User: The target is a LysR family transcriptional regulator from Microbacterium, possibly a single domain of it: MPITLSTLQTFVAVVEHGSVIGASRACGYSPAAVSRQMSSLSLSLGVTLFVPQGRSIRPSEKALLLAARARVLLQEAESFDAYARALPGRLDDEGR

The starting design is an antibody Fv: VH: QVQLQQSGAELVKPGASVKLSCKASGYTSKVFYINWVRQRPEQGLEWIGWILTGDGLTQYNEKFKGKATLTTDTSSSTAYMQLSRLTSEDSAVYFCARGIKTPTMVYWGQGTLVTVSA VL: DIVMTQSPATLSVTPGDRVSLSCRASQSVSYYLHWYQQKSHESPRLLIKYADQLLSGIPSRFSGSGSGSDFTLSINSVEPEDVGVYYCQNDRLVPFTFGAGTKLELK

Predicted starting complex, target first:
């Protein structure tokens, strides 16, 4: 299954906030949904992203490398959206 | 305790290059961000770019591409910034600032004064 | 580039005052907004990350609020050691940009 920008945003949020709960608040998903996204991403990439640290989690070194690249991809997606919204003759919000 | 120790002040002539260093200590991970920030006299802060230790990924402020080159030596936990073709406009204090998991500038070095004088 | 506009440029206060410093982004930065304090001849110090997360070791009189494009740094009871320049900074998009700063000084 291809990796989605939504999953990358959630992944970056988990790294940024240091917890599933913090990312849940930042992204507006439930903690359970965030956990499932992270498990799915880890399986899809074949990489351990988070390791237990007592009762919490921390990112692996590979996760830190991937997060840096995820931030770059997310920035490019923002640039794409900005470019598209600046094109002349855009349809209105109802697709006309 | 995380510390960033920057190299000493530089007095150089126009047209020269200088290589500034920023050594991180008190840290066990090999992967972290080092940002570089310029502060010219009576001016605010300007972000130059960051480099990710571990594999050398960089992002630059376009304004500084061609002026600044960021590198790392992971074995010594040291980041470097080479400033090329210096002019008087490059006279400033240059800070390094460390992000741990993200580029957010949590720890700052003491700054390195670069003075470009004919 | 995202322009960060801080106001006021200078804020003169008496110890004990409650103050608010404004930071406005030219486009949304979501929660990617950080506040720094720089005292004379010192390096900047991160006070608040991600709009409202106070760093460990920073006095609880500091707080941050806002999201998107409008942000506020509050000091609920100013102390003399709070004198300095306060910068907001975005790291949502490259280049990361700082505001011009608000100078906090005593009357």
């Amino acid at each position: 299954m291809p990796i989605t920008l939504s999953t990358l945003q959630t992944f970056v949020a988990v790294v940024e906030h240091g917890s599933v709960i913090g990312a849940s608040r930042a992204c507006g998903y439930s903690p359970a949904a965030v956990s499932r996204q992270m498990s799915s991403l880890s399986l899809s990439l074949g990489v351990t992203l988070f390791v237990p640290q007592g009762r919490s989690i921390r990112p692996s070194e590979k996760a830190l490398l991937l997060a840096a690249r995820a931030r770059v991809l997310l920035q490019e997606a923002e640039s794409f959206d900005a470019y598209a919204r600046a094109l002349p003759g855009r349809l209105d919000d109802e697709g006309r | 305790q995380v510390q960033l120790q920057q190299s000493g002040a530089e007095l150089v002539k126009p047209g020269a290059s200088v290589k500034l260093s920023c050594k991180a200590s008190g840290y066990t991970s090999k992967v972290f961000y080092i940002n570089w920030v310029r502060q010219r006299p009576e001016q605010g802060l300007e972000w130059i770019g960051w480099i990710l230790t571990g594999d050398g990924l960089t992002q630059y402020n376009e304004k500084f591409k061609g002026k600044a080159t960021l590198t790392t030596d992971t074995s010594s936990s040291t980041a470097y910034m080479q400033l090329s073709r210096l002019t008087s406009e490059d006279s400033a204090v240059y800070f390094c600032a460390r992000g741990i998991k993200t580029p957010t500038m949590v720890y700052w070095g003491q700054g390195t004064l670069v003075t470009v004088s004919a | 580039d995202i322009v960060m506009t801080q106001s006021p440029a200078t804020l003169s206060v008496t110890p004990g005052d409650r103050v608010s410093l404004s930071c406005r982004a030219s486009q949304s930065v979501s929660y990617y907004l950080h506040w720094y304090q720089q005292k004379s001849h010192e390096s900047p110090r991160l006070l608040i990350k991600y709009a409202d997360q106070l760093l460990s070791g920073i006095p609880s009189r500091f707080s941050g609020s806002g999201s998107g494009s409008d942000f506020t740094l509050s000091i609920n009871s100013v102390e003399p050691e709070d004198v300095g320049v306060y910068y907001c900074q975005n790291d949502r998009l490259v280049p990361f940009t700082f505001g011009a700063g608000t100078k906090l000084e005593l009357k």

How does it sit on the target?

Reply: The structures here are modeled, so every contact and binding effect is a prediction rather than a measurement. H: and L: mark the binder's heavy and light chains, target residues have no prefix, and numbering is sequential along each chain.

The heavy chain lies along a target helix, covering L64, L65, A68 and V72, with a salt bridge from H:D55 to R69. The light chain meets R71, Q75 and E78 farther along, and also reaches E16, H17 and A26.

User: The first trial combines H:S29M, H:P103D, L:Y32W and L:L93D. H:S29 grazes E61 and L64, H:P103 rests on R71, L:Y32 hydrogen-bonds to E16, and L:L93 lies against Q75 and E78. How does predicted affinity compare with the start?

Reply: It falls far short, so the start remains the parent sequence, the best design so far. No reliable pose emerges. Losing the tyrosine's bond or placing an acid near E78 could contribute, but neither is tested separately.

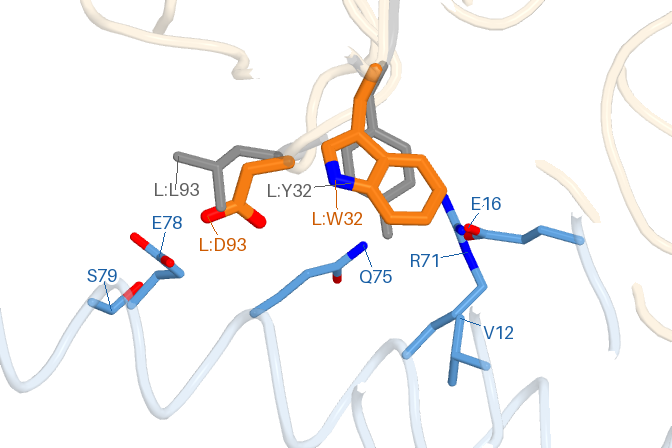
L:Y32W and L:L93D overlaid on the starting pose near E16, Q75 and E78, with old side chains gray, new ones orange and target residues blue. Here and below, any dashes link polar atoms that lie close in one sampled model; the text counts only contacts that most of the models share.

User: H:K30 hydrogen-bonds to E61 through its backbone. How does H:K30T fare?

Reply: About equally in the predictions, and it is not kept. Threonine also bonds to E61, apparently an even trade.

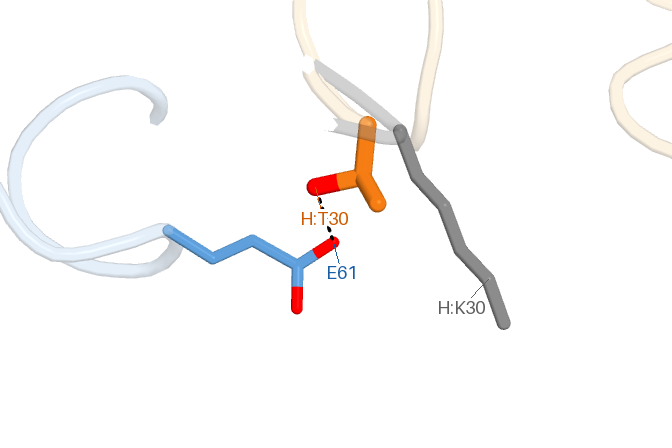
H:K30T beside target E61.

User: H:K101 lies against P59 and L64. Does H:K101P strengthen binding?

Reply: Yes, predicted binding strengthens, and this becomes the parent sequence. Proline contacts V15 and P59, while H:I100 reaches L64, H:V31 reaches E61, and H:L52 leaves A68. A rigid, uncharged ring probably suits this nonpolar patch better than flexible lysine, and may steady the loop.

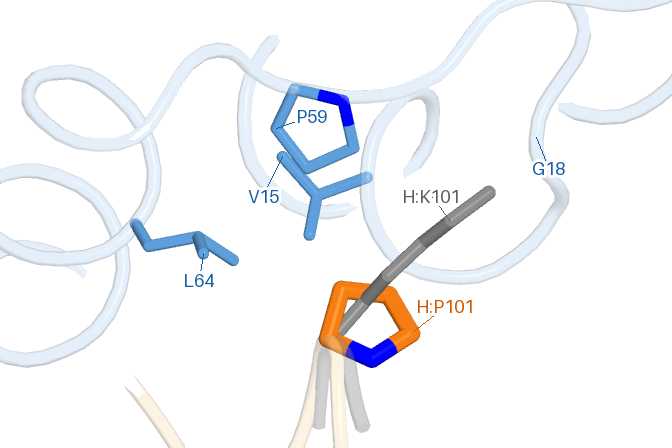
H:K101P among target V15, P59 and L64.

User: H:T28 brushes E61, H:D55 touches L65 and pairs with R69, L:Y50 rests on E16, and L:F96 skims Q75. Weaker or stronger with H:T28G, H:D55I, L:Y50N and L:F96Y?

Reply: Much weaker, as modeled, so the set is dropped. H:I55 keeps L65 but loses the salt bridge, L:N50 only grazes E16 and H17, and H:G28 and L:Y96 make no lasting contact. Hydrogen bonds from H:K30, H:Q59 and L:Y31 vanish, although L:V94 gains one to Q75. The lost polar pairings are a plausible cause, with no single mutation to blame.

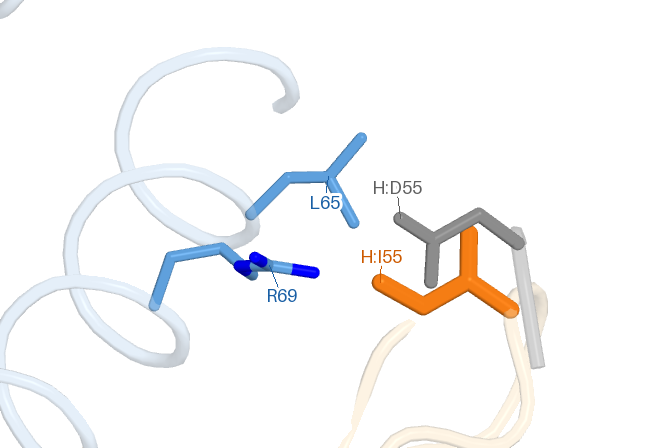
H:D55I beside target L65 and R69.

User: With H:P101 in place, the H:K30 backbone still bonds to E61. How does H:K30T change binding here?

Reply: It leaves computed binding about as is and is not adopted. Threonine bonds to E61 through both backbone and side chain, but the added bond may merely replace one to water.

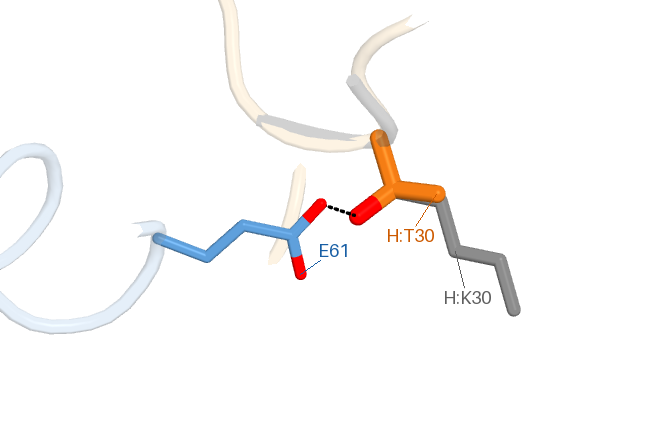
H:K30T next to target E61.

User: H:T102 sits against E16. How does H:T102A compare with the parent sequence?

Reply: Predicted affinity matches closely, and the parent sequence stays. Alanine only brushes E16. H:L52 regains A68, while H:P101 leaves P59 and L:Q53 loses its hydrogen bond to H17. The threonine's contact seems dispensable.

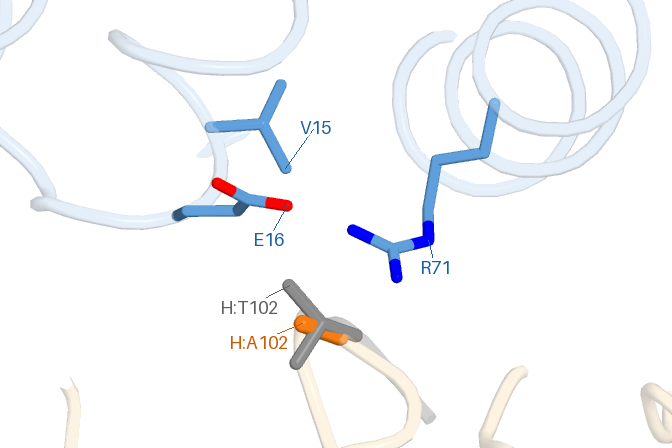
H:T102A near target V15, E16 and R71.

User: H:L52 touches L65, H:P101 meets V15 and P59, H:V106 has no stable contact, and L:Y31 bonds to E16 and rests on A26. How does a variant with H:L52F, H:P101T, H:V106A and L:Y31K fare?

Reply: Far worse in the predictions, and it is discarded. H:F52 spreads over L64, L65 and A68, and H:T101 meets V15 and L64, but neither H:A106 nor L:K31 engages the target. H:K30 and H:Q59 lose their hydrogen bonds. Giving up the tyrosine and proline may outweigh the new packing, though the effects cannot be separated.

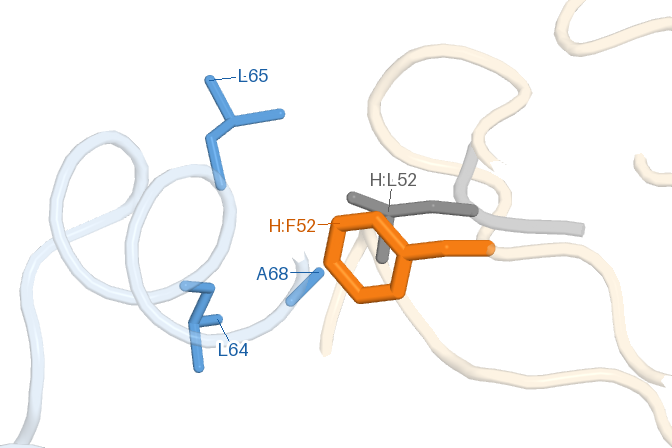
H:L52F beside target L64, L65 and A68.

User: L:L55 has no lasting contact with the target. Does L:L55E tighten the hold?

Reply: No, predicted binding stays roughly level, and leucine is retained. Glutamate makes no lasting contact either, which probably explains the tolerance. H17 trades its bond to L:Q53 for contact with L:Y31.

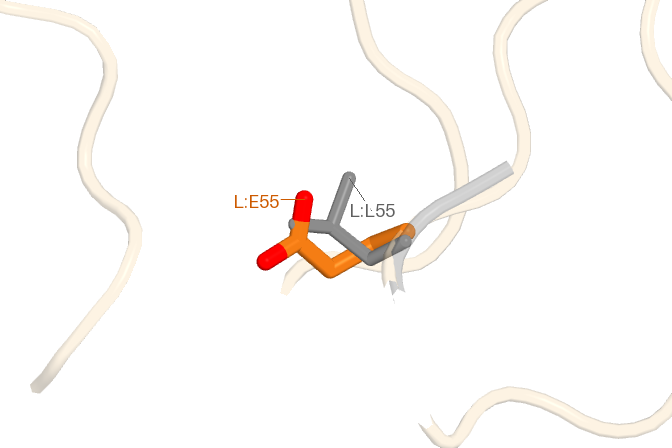
L:L55E, with no target residue close enough to draw.

User: L:F96 skims Q75. Weaker or stronger with L:F96Y alone?

Reply: Neither, as modeled, so it is not carried forward. Tyrosine skims R71 instead, and both rings seem too peripheral to matter much.

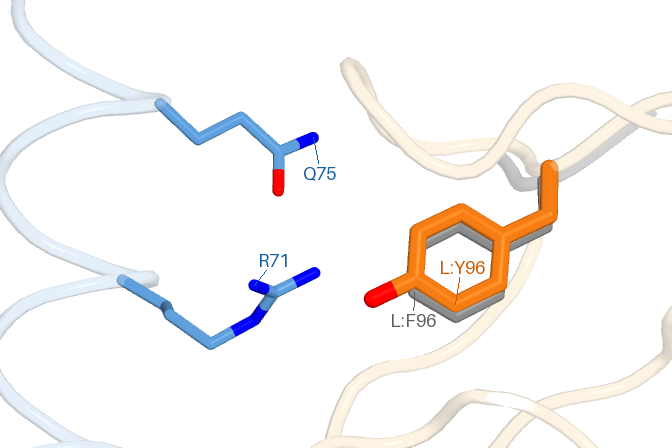
L:F96Y near target R71 and Q75.

User: H:V31 contacts E61, L64 and L65, H:I100 touches L64, L:Y50 meets E16, and L:L93 meets Q75 and E78. Explain how H:V31G, H:I100V, L:Y50F and L:L93I together change binding.

Reply: They leave expected binding about the same and are not kept. H:V100 and L:F50 preserve their contacts, while H:G31 only grazes L64 and L65, and L:I93 disengages. New packing elsewhere, including H:W50 on V72 and H:L52 on A68, may compensate.

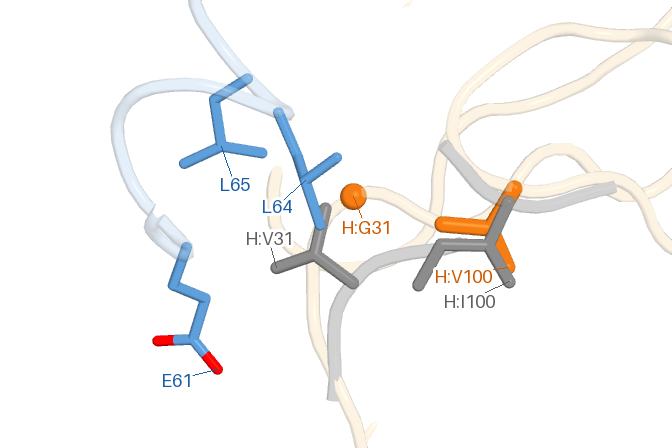
H:V31G and H:I100V near target E61, L64 and L65.

User: H:Y33 rests on A68. How does H:Y33N compare in affinity?

Reply: It is predicted to fall short of the parent sequence, so tyrosine stays. Asparagine has no steady contact, and H:I100 and H:P101 come away from L64 and P59, respectively. The large ring probably fills the space over small A68 and may support the neighboring loop.

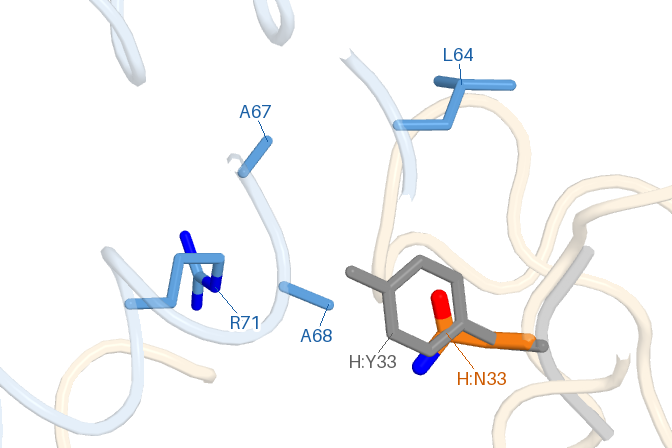
H:Y33N near target L64, A68 and R71.

User: H:K30 bonds to E61 by its backbone, H:I100 touches L64, H:T102 touches E16, and L:F96 brushes Q75. How do H:K30T, H:I100Y, H:T102S and L:F96Y fare together?

Reply: Better in the predictions, and all four join H:K101P in the parent sequence. H:T30 bonds to E61, H:Y100 lies on L64, H:S102 grazes E16 and R71, and L:Y96 has no stable contact. H:L52 regains A68, and the L:V94 backbone replaces H:Q59 in bonding to Q75.

Since H:K30T and L:F96Y each change little alone, a broader ring over L64 is an appealing explanation. However, H:T102S or the combination could also be responsible.

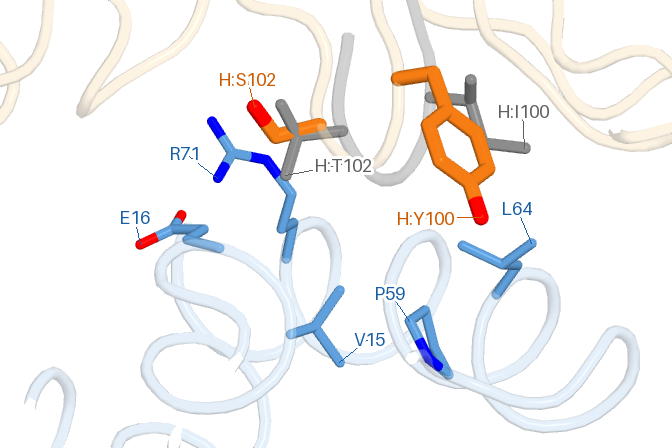
H:T102S and H:I100Y near target E16, L64 and R71.

User: H:D55 pairs with R69 and touches L65, L:Y31 engages E16 and A26, L:R92 pairs with E78, and L:Y96 lacks a steady partner. Do H:D55N, L:Y31L, L:R92Q and L:Y96R strengthen binding?

Reply: No, predicted binding gets much weaker, and the set is rejected. The variant cannot be placed with confidence. Removing the charges that pair with R69 and E78, along with a hydroxyl that bonds to E16, is a likely cost, though the new arginine could also interfere.

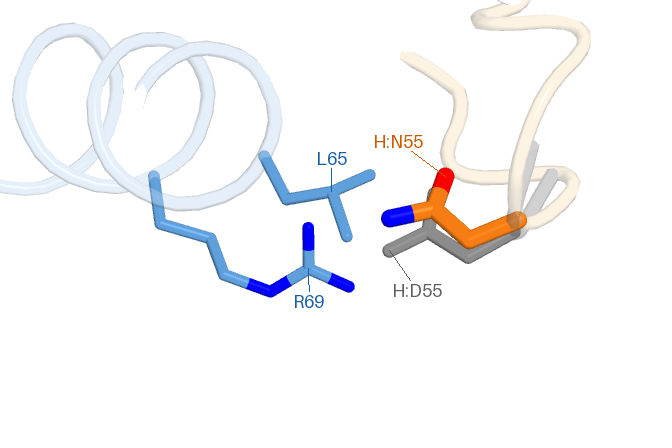
H:D55N overlaid on the parent sequence's pose beside target L65 and R69.

User: H:V106 makes no regular contact. Weaker or stronger with H:V106A alone?

Reply: Neither, by prediction, and valine stays. Alanine also sits outside the interface, suggesting that the earlier drop in the group containing it owes more to the other mutations.

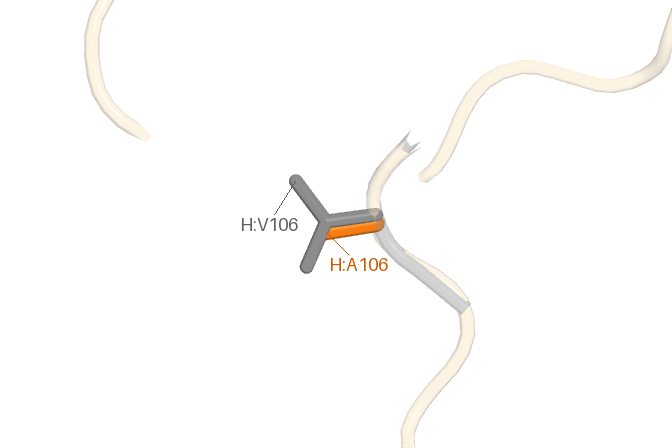
H:V106A, with no target residue near enough to show.

User: H:L52 lies against L65 and A68. Explain how H:L52R changes binding.

Reply: It sharply erodes computed binding and is dropped. With no dependable pose, the reason is an inference: arginine would bury a charge on a nonpolar patch, close to the positive R69.

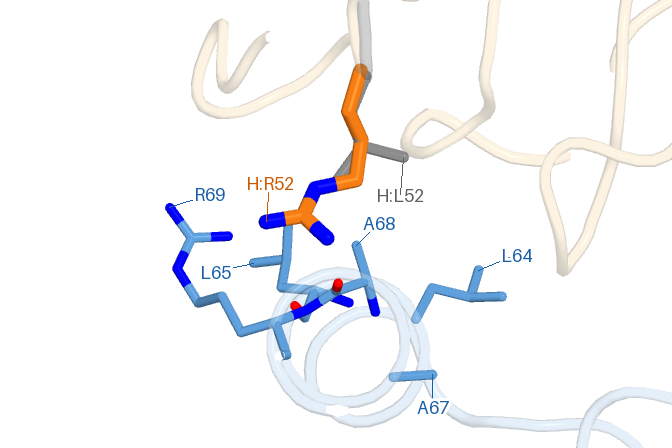
H:L52R overlaid on the parent sequence's pose near target L65, A68 and R69.

User: H:T30 bonds to E61, H:S102 grazes E16 and R71, H:P103 rests on R71, and L:R92 pairs with E78. How does a variant with H:T30Y, H:S102D, H:P103Y and L:R92H compare?

Reply: Its predicted affinity falls short, so the parent sequence stands. H:Y103 bonds to R71 and Q75, and H:D102 presses against E16. H:Y30 touches E61 without bonding, L:H92 loses the salt bridge, and L:V94 leaves Q75. Those losses and the adjacent acids may outweigh the new bonds.

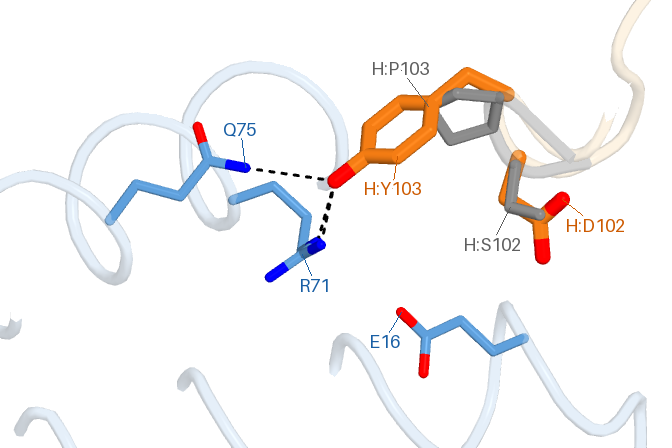
H:P103Y and H:S102D near target E16, R71 and Q75.

User: Which design is best overall?

Reply: The one carrying H:K30T, H:I100Y, H:K101P, H:T102S and L:F96Y, which is predicted to bind far better than the start.

Its sequence is: VH: QVQLQQSGAELVKPGASVKLSCKASGYTSTVFYINWVRQRPEQGLEWIGWILTGDGLTQYNEKFKGKATLTTDTSSSTAYMQLSRLTSEDSAVYFCARGYPSPTMVYWGQGTLVTVSA VL: DIVMTQSPATLSVTPGDRVSLSCRASQSVSYYLHWYQQKSHESPRLLIKYADQLLSGIPSRFSGSGSGSDFTLSINSVEPEDVGVYYCQNDRLVPYTFGAGTKLELK

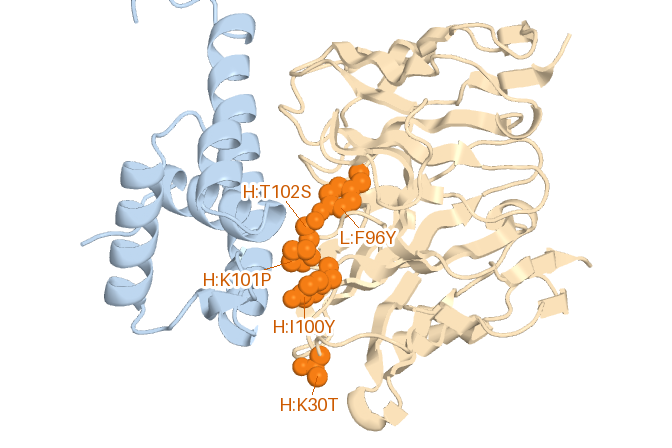
The final complex, with the target pale blue, the binder pale orange and side chains that differ from the start as orange spheres.

User: What does this target want from a binder?

Reply: The predictions favor uncharged, close-fitting cover over V15, L64, L65 and A68. Single mutations give the clearest support for proline at H:101, an aromatic ring at H:33 and a nonpolar side chain such as leucine at H:52. Tyrosine at H:100 is favored only as part of a group.

Around that core, they favor keeping an acid at H:55 for R69, a base at L:92 for E78, and tyrosines at L:31 and L:32 for E16, although this evidence comes from combined mutations. H:30, H:102, H:106, L:55 and L:96 tolerate the substitutions tried singly.

They disfavor arginine at H:52, a small polar residue at H:33, and stripping several polar partners at once, even when new contacts appear elsewhere.